# Designing a nanobody against a DUF1819 protein from Longimonas

The site on this DUF1819 domain-containing protein from Longimonas posed a problem of mixed chemistry. Its helices and loops set greasy side chains among acidic and basic ones, so a binder had to cover hydrophobic surface while accommodating the charges beside it. All structures and binding outcomes here were computed, and none was measured.

Target sequence: MPYRTTFAAGTLLHDEVRCVLRAAGSDGSLDDVSPEVLDINSAAGRERRFLEVKRRLQNVEQRIWADLLTLSPAEQRVVLYYVCMKTYALVRDIHMNAVLPAWRSIAQSLGAVDIQRVLDTQADNHPEIDDWSPETHDKIQQVVRRMLSDVGLLQGGQLQRIRLPYAFWARFARVGDVWFLEAMLLNKEERAAAINAARMSGNASVG

Starting nanobody (VHH): DVQLQASGGGSVQAGGSLRLSCVASQNIDRFYAMGWYRQVPGSQRERVALIIEDLIDYAGSVEGRFTISRDNAKNSIYLQMNNLKPEDSAVYYCRAQRYDQYWGQGTQVTVSS

Folding the sequences together gives this model.
Amino acid sequence: MPYRTTFAAGTLLHDEVRCVLRAAGSDGSLDDVSPEVLDINSAAGRERRFLEVKRRLQNVEQRIWADLLTLSPAEQRVVLYYVCMKTYALVRDIHMNAVLPAWRSIAQSLGAVDIQRVLDTQADNHPEIDDWSPETHDKIQQVVRRMLSDVGLLQGGQLQRIRLPYAFWARFARVGDVWFLEAMLLNKEERAAAINAARMSGNASVG
Amino acid sequence: DVQLQASGGGSVQAGGSLRLSCVASQNIDRFYAMGWYRQVPGSQRERVALIIEDLIDYAGSVEGRFTISRDNAKNSIYLQMNNLKPEDSAVYYCRAQRYDQYWGQGTQVTVSS
């Protein structure tokens, strides 16, 4: 399946998602939310951004984000990064093939060249990558690094961990997405703790 | 992209044993979770046994009687079912997950009194 690059027009969209969710019903329904809740001057730009927010949120189980506004800002950004990775296979594949190996390296650093190396490797199975302009390659590198910085995984070219309670991480184990715990640089013991927290929080299935 | 082939179902009397097999079309090292679910007509699928990374989790109703195992060399997981009861009768489905979920076609288990 071809990669989609429409994420490159924005990052986590944290402020936009908060605006949309403040207007949503308590059940998390987005049906009655208007693009006018967004503080964007251009009507066309406002509508484009609103549709992107809806598309991202509707691509994952509602229980992941329905209570977003009750979370800390750091937790909110992690949820939104998860939503991006679930929506865009390219973001996921760059993360899993550049961020994870870089974290496991001695330097624990990540730059544009590391992302380009993944694009070059992925082109074997995704020939559309070779049809993208150099400007598109640069934009992907920039936006992905901005997402990593915004979520708290990257600072000054150095990778870092995000310290949050296992009860928060359990959210992703409950929907069966243990891969995301590894993506967020939790080690094996930390992932086991989050899985156990998901099992202890009632009868929710891990998987 | 990923195909799971479940087998080993059949009919057996109460107290008997069966061994289910699930063969993956890809190396199972790539999955974060693999396991077995079962479904009786008119009910939702229920978890039976999961391997989640290094953790093994059983439904309470089967713990002590069923054993899940993995053979990476054969790209397979197994469910050894001992001391079978009529309430174990169901279609058993294998499941694997990396980023997405993959399901096998199911295999019928029928336990008669």
């Amino acid at each position: 399946m071809p990669y989609r690059t429409t994420f490159a027009a924005g990052t986590l969209l944290h402020d936009e998602v908060r605006c949309v969710l403040r207007a949503a019903g308590s059940d998390g329904s987005l049906d009655d939310v208007s693009p006018e809740v967004l503080d964007i001057n251009s009507a066309a730009g406002r509508e484009r951004r609103f549709l992107e927010v809806k598309r991202r949120l509707q691509n994952v189980e509602q229980r992941i984000w329905a209570d977003l506004l009750t979370l800390s800002p750091a937790e909110q950004r992690v949820v939104l990064y998860y939503v991006c990775m679930k929506t865009y296979a390219l973001v996921r594949d760059i993360h899993m093939n550049a961020v994870l190996p870089a974290w496991r390296s001695i330097a624990q650093s990540l730059g544009a060249v590391d992302i380009q190396r993944v694009l070059d490797t992925q082109a074997d199975n995704h020939p559309e990558i070779d049809d993208w302009s150099p400007e598109t390659h640069d934009k992907i590198q920039q936006v992905v690094r901005r997402m990593l910085s915004d979520v708290g995984l990257l600072q000054g070219g150095q990778l870092q961990r995000i310290r949050l309670p296992y009860a928060f991480w359990a959210r992703f184990a409950r929907v069966g997405d243990v891969w995301f715990l590894e993506a967020m640089l939790l080690n094996k013991e930390e992932r086991a703790a989050a899985i156990n927290a998901a099992r202890m929080s009632g009868n929710a299935s891990v998987g | 992209d990923v195909q799971l082939q479940a087998s080993g179902g059949g009919s057996v009397q109460a107290g008997g044993s069966l061994r289910l097999s699930c063969v993956a079309s890809q190396n199972i090292d790539r999955f974060y979770a693999m396991g077995w679910y079962r479904q009786v007509p008119g009910s939702q699928r229920e978890r039976v046994a999961l391997i989640i990374e290094d953790l093994i989790d059983y439904a309470g109703s089967v713990e002590g009687r069923f054993t899940i195992s993995r053979d990476n060399a054969k790209n397979s997981i197994y469910l050894q079912m001992n001391n079978l009861k009529p309430e174990d009768s169901a279609v058993y489905y294998c499941r694997a997950q990396r980023y997405d979920q993959y399901w096998g076609q199911g295999t019928q288990v029928t336990v008669s009194s």

Residues are numbered sequentially along each chain, without an antibody numbering scheme. Each mutant carried one substitution and was compared with the incumbent, the best design up to that point.

## 1. I52W

Ile52, in the binder's CDR2, lay against the target's Ile195 and Val206. In the prediction, the I52W change seemed to hurt badly. The mutant could not be placed reliably on the target, perhaps because the indole was too bulky for the space isoleucine had filled.

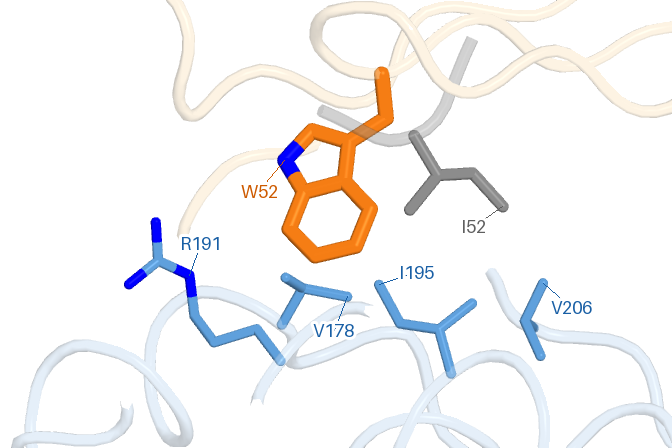
I52W laid onto the earlier design's pose, with the old side chain gray, the new one orange, and target Val178, Arg191, Ile195 and Val206 blue. These views use one predicted model apiece and draw its polar contacts as dashes; the discussion ignores those that don't recur across predictions.

## 2. I52L

The same isoleucine, resting on target Ile195 and Val206, became its isomer leucine. I52L was expected to lower affinity. Leu52 kept both partners, and binder Tyr99 and Asp100 even gained a backbone hydrogen bond to target Trp179 and a salt bridge to Arg92, respectively. The contacts did not explain the loss, though the shifted branch point may have fitted less well.

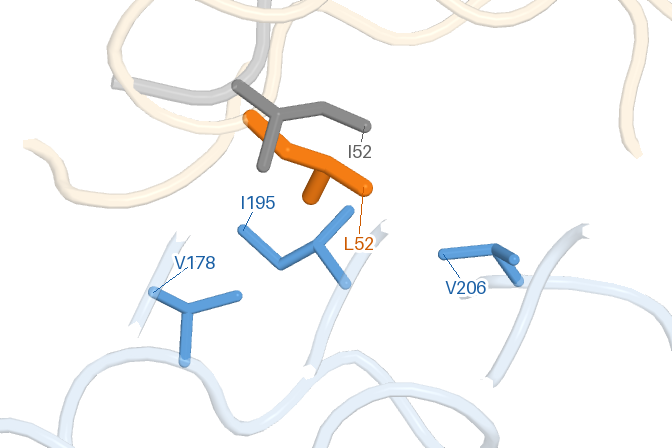
I52L with target Val178, Ile195 and Val206.

## 3. L50M

Binder Leu50, in CDR2, only grazed target Val206. The predicted result for L50M was a neutral change, so the incumbent stayed. Met50 reached target Gly207, as did binder Ala33 and Ile52, but extra contact with this terminal glycine apparently offered little.

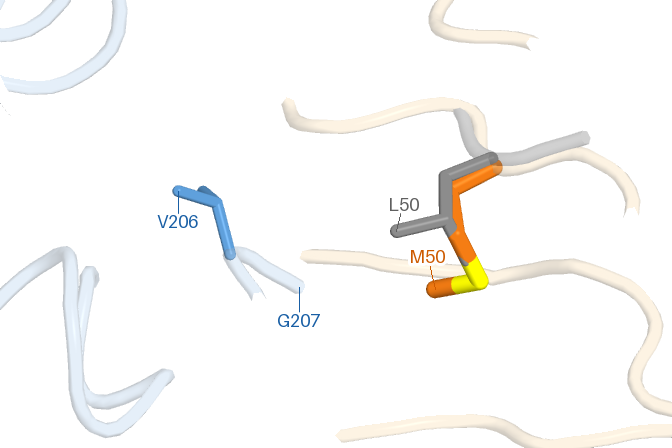
L50M with target Val206 and Gly207.

## 4. R95K

Arg95, in the binder's CDR3, leaned on target Gly207. The R95K change seemed to do nothing to predicted binding, and it was not kept. Lysine retained the positive charge but hardly reached Gly207, suggesting that the original contact contributed little.

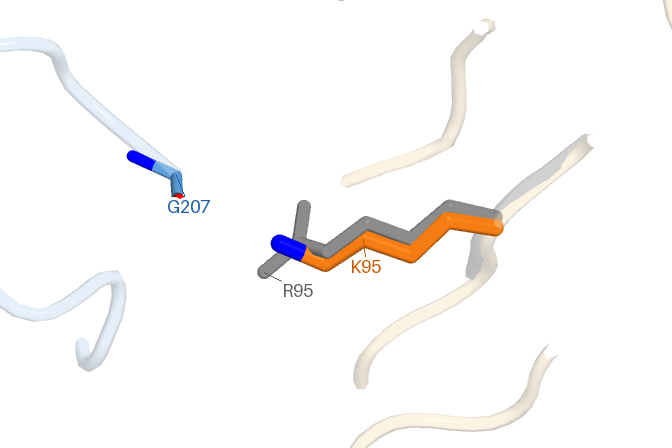
R95K with target Gly207.

## 5. I52D

Aspartate replaced binder Ile52 at its contact with target Ile195 and Val206. I52D was expected to lower affinity sharply. No dependable binding arrangement emerged. A carboxylate is costly to strip of water, and these hydrocarbon neighbors probably offered nothing in return.

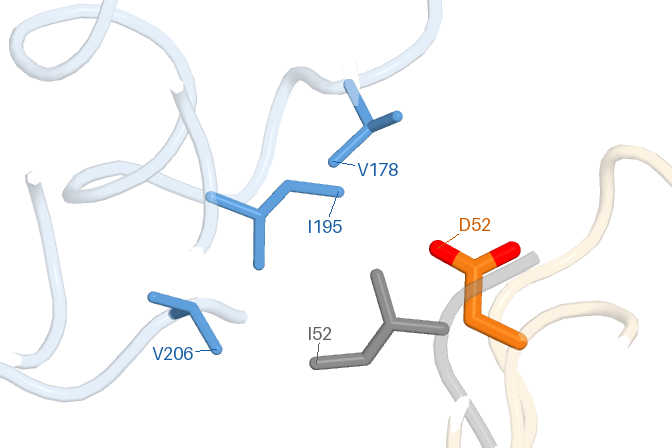
I52D laid onto the earlier design's pose, with target Val178, Ile195 and Val206.

## 6. Y99L

The binder's CDR3 residue Tyr99 nestled against target Arg92, Met96 and Trp179. The prediction for Y99L was a large setback. Leucine still touched Met96 and Trp179 but lost Arg92. A flat aromatic ring can lie along an arginine side chain, and the smaller aliphatic group probably could not span the whole patch.

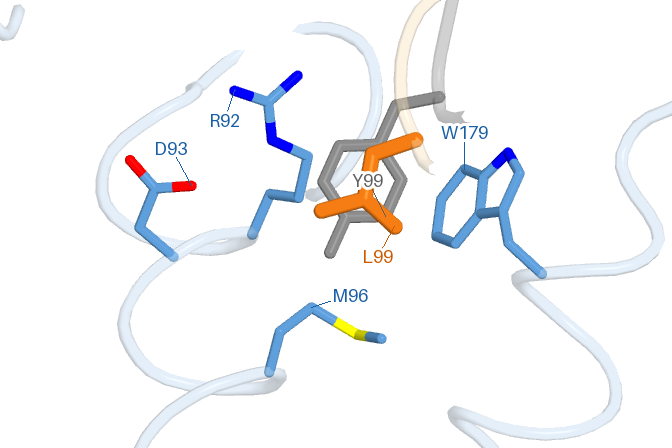
Y99L with target Arg92, Asp93, Met96 and Trp179.

## 7. L55I

Binder Leu55, in CDR2, covered Ala192 and Ile195 on a target helix. The L55I change seemed to help predicted binding, and this mutant became the incumbent. Ile55 kept both contacts and added Arg199. Branching closer to the backbone may have matched the helix surface better without sacrificing hydrophobicity.

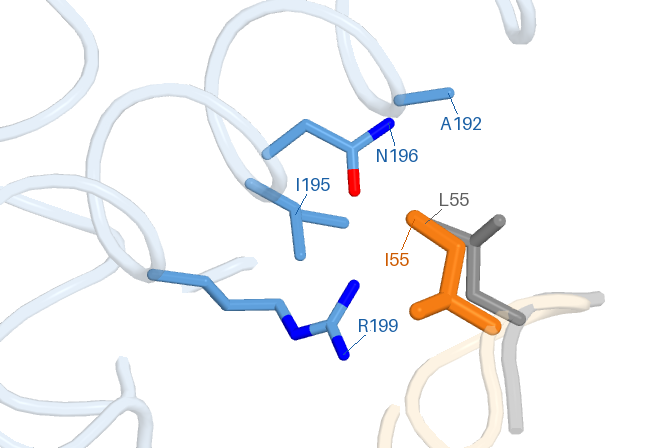
L55I with target Ala192, Ile195, Asn196 and Arg199.

## 8. E53W

Glu53, in the binder's CDR2, touched target Val178 and Arg191 and formed a salt bridge with the arginine. E53W was expected to reduce affinity greatly. Trp53 contacted Val178, Glu182 and Arg191, and binder Ile52 reached Val178, but the salt bridge was gone. Binder Tyr32 also lost its hold on Val178 and Glu182, hydrogen bond included. The indole probably both removed a useful charge and crowded a neighbor.

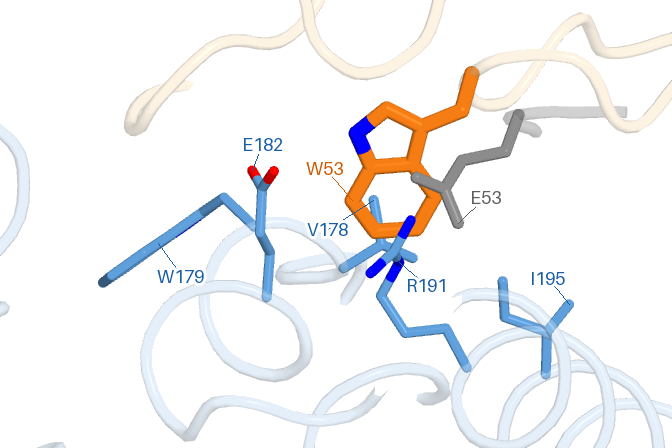
E53W with target Val178, Trp179, Glu182, Arg191 and Ile195.

## 9. Q97K

Binder Gln97, in CDR3, made hydrogen bonds to target Asp177 and the backbone of Gly176. The prediction for Q97K was an improvement, and it joined L55I in the incumbent. Lys97 lay along both loop residues and formed a salt bridge with Asp177, so charge pairing plausibly outweighed the lost neutral hydrogen bonds. Binder Ala33 and Ile52 also met target Gly207, and Arg95 hydrogen-bonded to its backbone.

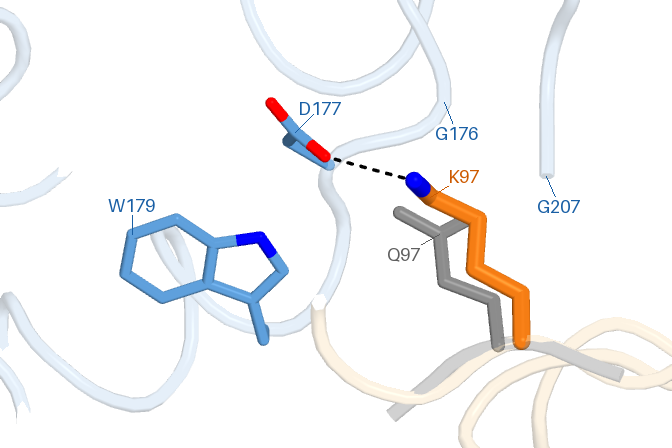
Q97K with target Gly176, Asp177, Trp179 and Gly207.

## 10. I52Y

Binder Ile52 now touched target Ile195, Val206 and Gly207. The I52Y change seemed to hurt predicted binding severely. The nanobody shifted, and Tyr52 took over Tyr32's contacts with target Val178 and Trp179 and its hydrogen bond to Glu182. Binder Phe31 met target Met96, while binder Arg30 paired with Glu182 but approached the like charge of Arg104. As with tryptophan, the ring probably did not fit the original site.

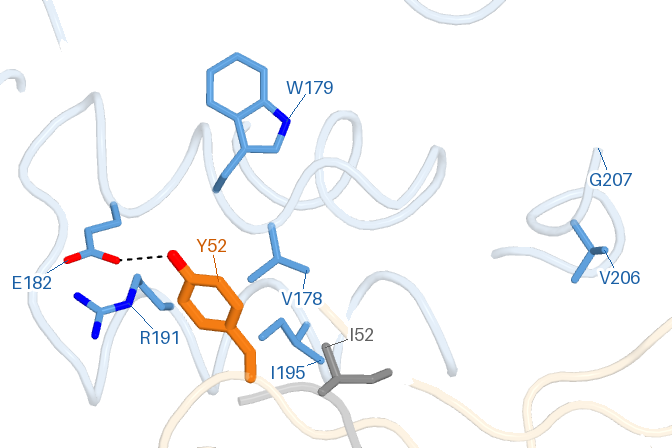
I52Y with target Val178, Trp179, Glu182, Arg191, Ile195, Val206 and Gly207.

## 11. R95W

In the incumbent, binder Arg95 donated a hydrogen bond to the backbone of target Gly207. R95W was expected to leave affinity intact, and it was not adopted. Trp95 merely brushed Val206 and Gly207, and binder Ala33 and Ile52 lost contact with Gly207. These interactions thus looked dispensable, which pointed to the salt bridge as the likelier source of the Q97K gain.

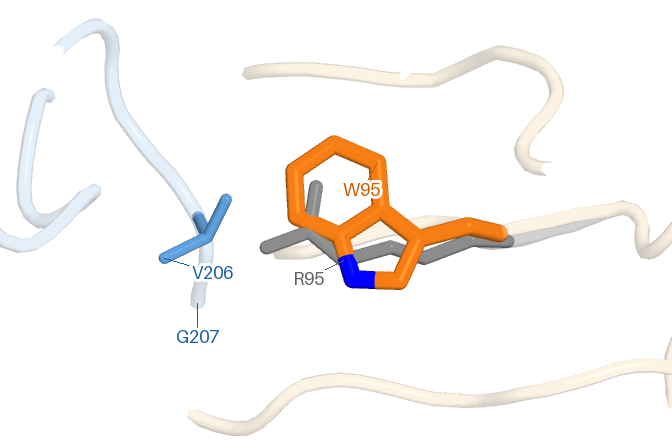
R95W with target Val206 and Gly207.

## 12. I52T

Threonine replaced binder Ile52, which sat against target Ile195, Val206 and Gly207. The computed result for I52T was a major setback. Thr52 scarcely reached Ile195, and the nanobody shifted. As in I52Y, Tyr32 lost its contacts, Phe31 met target Met96, and Arg30 paired with target Glu182 while nearing Arg104. Threonine branches as isoleucine does but is smaller and polar, so the position apparently needed the right hydrophobic volume as well as the right branching.

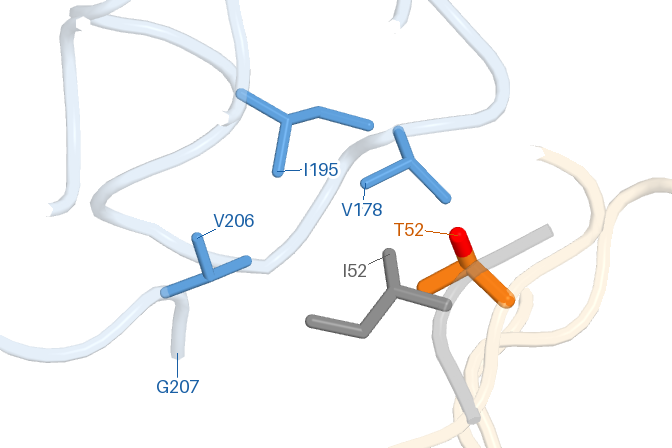
I52T with target Val178, Ile195, Val206 and Gly207.

## 13. Y32H

Tyr32, in the binder's CDR1, rested on target Val178, Trp179 and Glu182 and hydrogen-bonded to the glutamate. The Y32H change seemed to hurt modeled binding. His32 kept the hydrogen bond and touched Val178 and Trp179, but it no longer fitted closely against Glu182. Binder Lys97 also sat less snugly on Asp177. The smaller, more polar ring probably covered the surface less well.

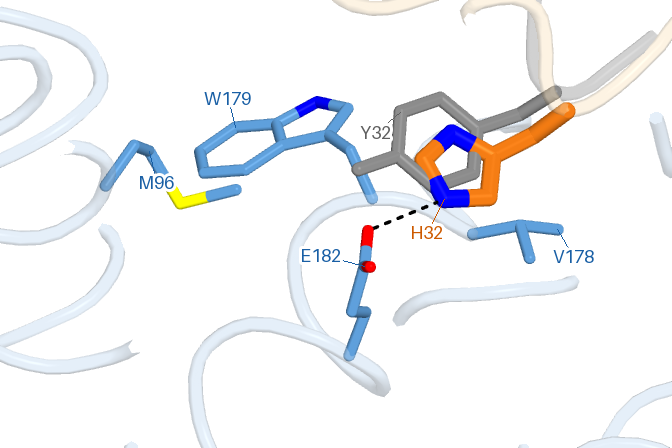
Y32H with target Met96, Val178, Trp179 and Glu182.

## 14. R95Y

Tyrosine replaced binder Arg95, the hydrogen-bond partner of the target's Gly207 backbone. R95Y was expected to leave affinity about the same, and the incumbent stood. Tyr95 made only glancing contact with Gly207. Together with lysine and tryptophan, it suggested that neither charge nor precise shape mattered much here.

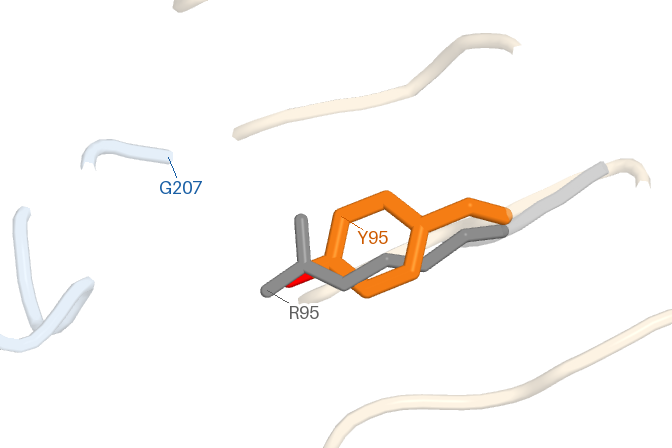
R95Y with target Gly207.

## 15. Y99F

Binder Tyr99, set against target Arg92, Met96 and Trp179, was stripped of its hydroxyl. The prediction for Y99F was a neutral change, and tyrosine was retained. Phe99 preserved the same contacts. Beside the leucine result, this indicated that the aromatic ring did the work and the hydroxyl added little.

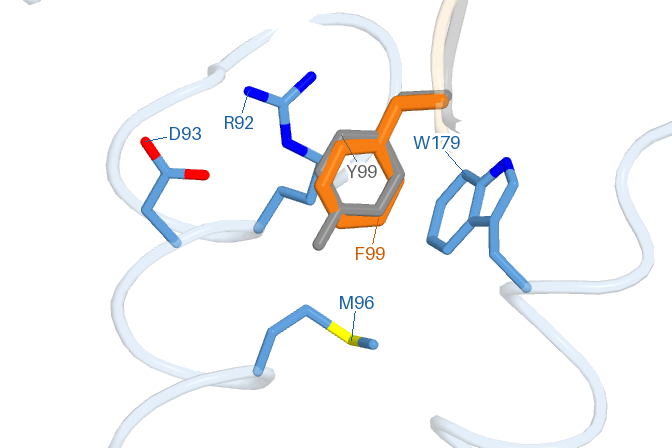
Y99F with target Arg92, Asp93, Met96 and Trp179.

## 16. R98D

Binder Arg98, in CDR3, lay at the fringe of the interface, just skimming target Trp179. The R98D change seemed to hurt predicted binding. Asp98 was equally peripheral, but binder Arg95 lost its hydrogen bond to Gly207 and Lys97 fitted less closely against Asp177. Since that hydrogen bond had looked dispensable, the charge reversal may instead have acted by unsettling CDR3 or disfavoring its approach to the acidic Asp177.

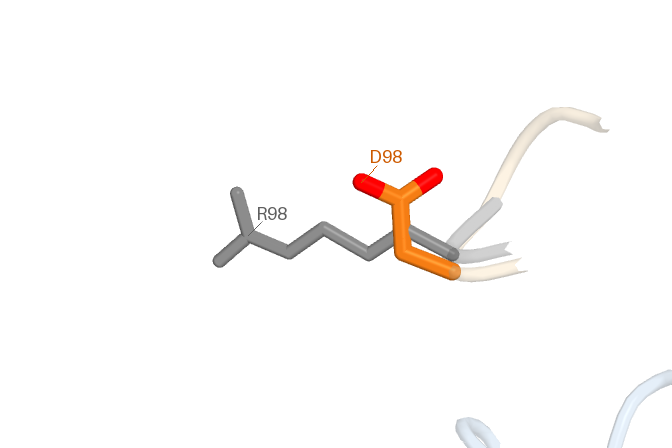
R98D, with no target residue near enough to be drawn.

## The resulting design

The best design overall carried L55I and Q97K. It was predicted to bind better than the starting nanobody, and its interface was modeled with confidence.

Final sequence: DVQLQASGGGSVQAGGSLRLSCVASQNIDRFYAMGWYRQVPGSQRERVALIIEDIIDYAGSVEGRFTISRDNAKNSIYLQMNNLKPEDSAVYYCRAKRYDQYWGQGTQVTVSS

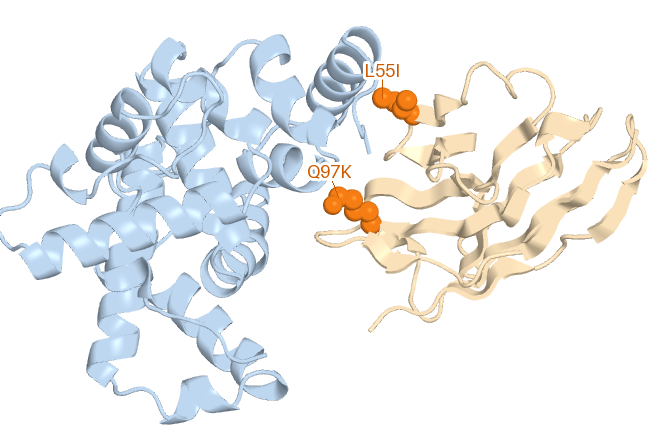
The whole final complex, with the target pale blue, the binder pale orange, and the side chains that differ from the start as orange spheres.

## What the predictions favored

The predictions favored closely fitted hydrophobic side chains flanked by complementary charges. Binder position 52 was the most demanding of those tested, with isoleucine against target Ile195 and Val206 outperforming every replacement. Isoleucine also beat leucine at 55, over Ala192, Ile195 and Arg199. Position 99 needed an aromatic ring, tyrosine or phenylalanine, against Arg92, Met96 and Trp179. Position 32 preferred tyrosine to histidine against Val178, Trp179 and Glu182.

Among the charges, the models favored binder Lys97 opposite target Asp177 and binder Glu53 opposite Arg191. Binder Asp54 and Asp57 formed salt bridges with target Lys188 and Arg199, though neither was varied. Positions 50 and 95, near the end of the target chain, tolerated the substitutions tried but gained nothing from them.

The changes to avoid, on these predictions, were bulky rings at 52 or 53, small polar or charged residues at 52, loss of the ring at 99, and aspartate at 98.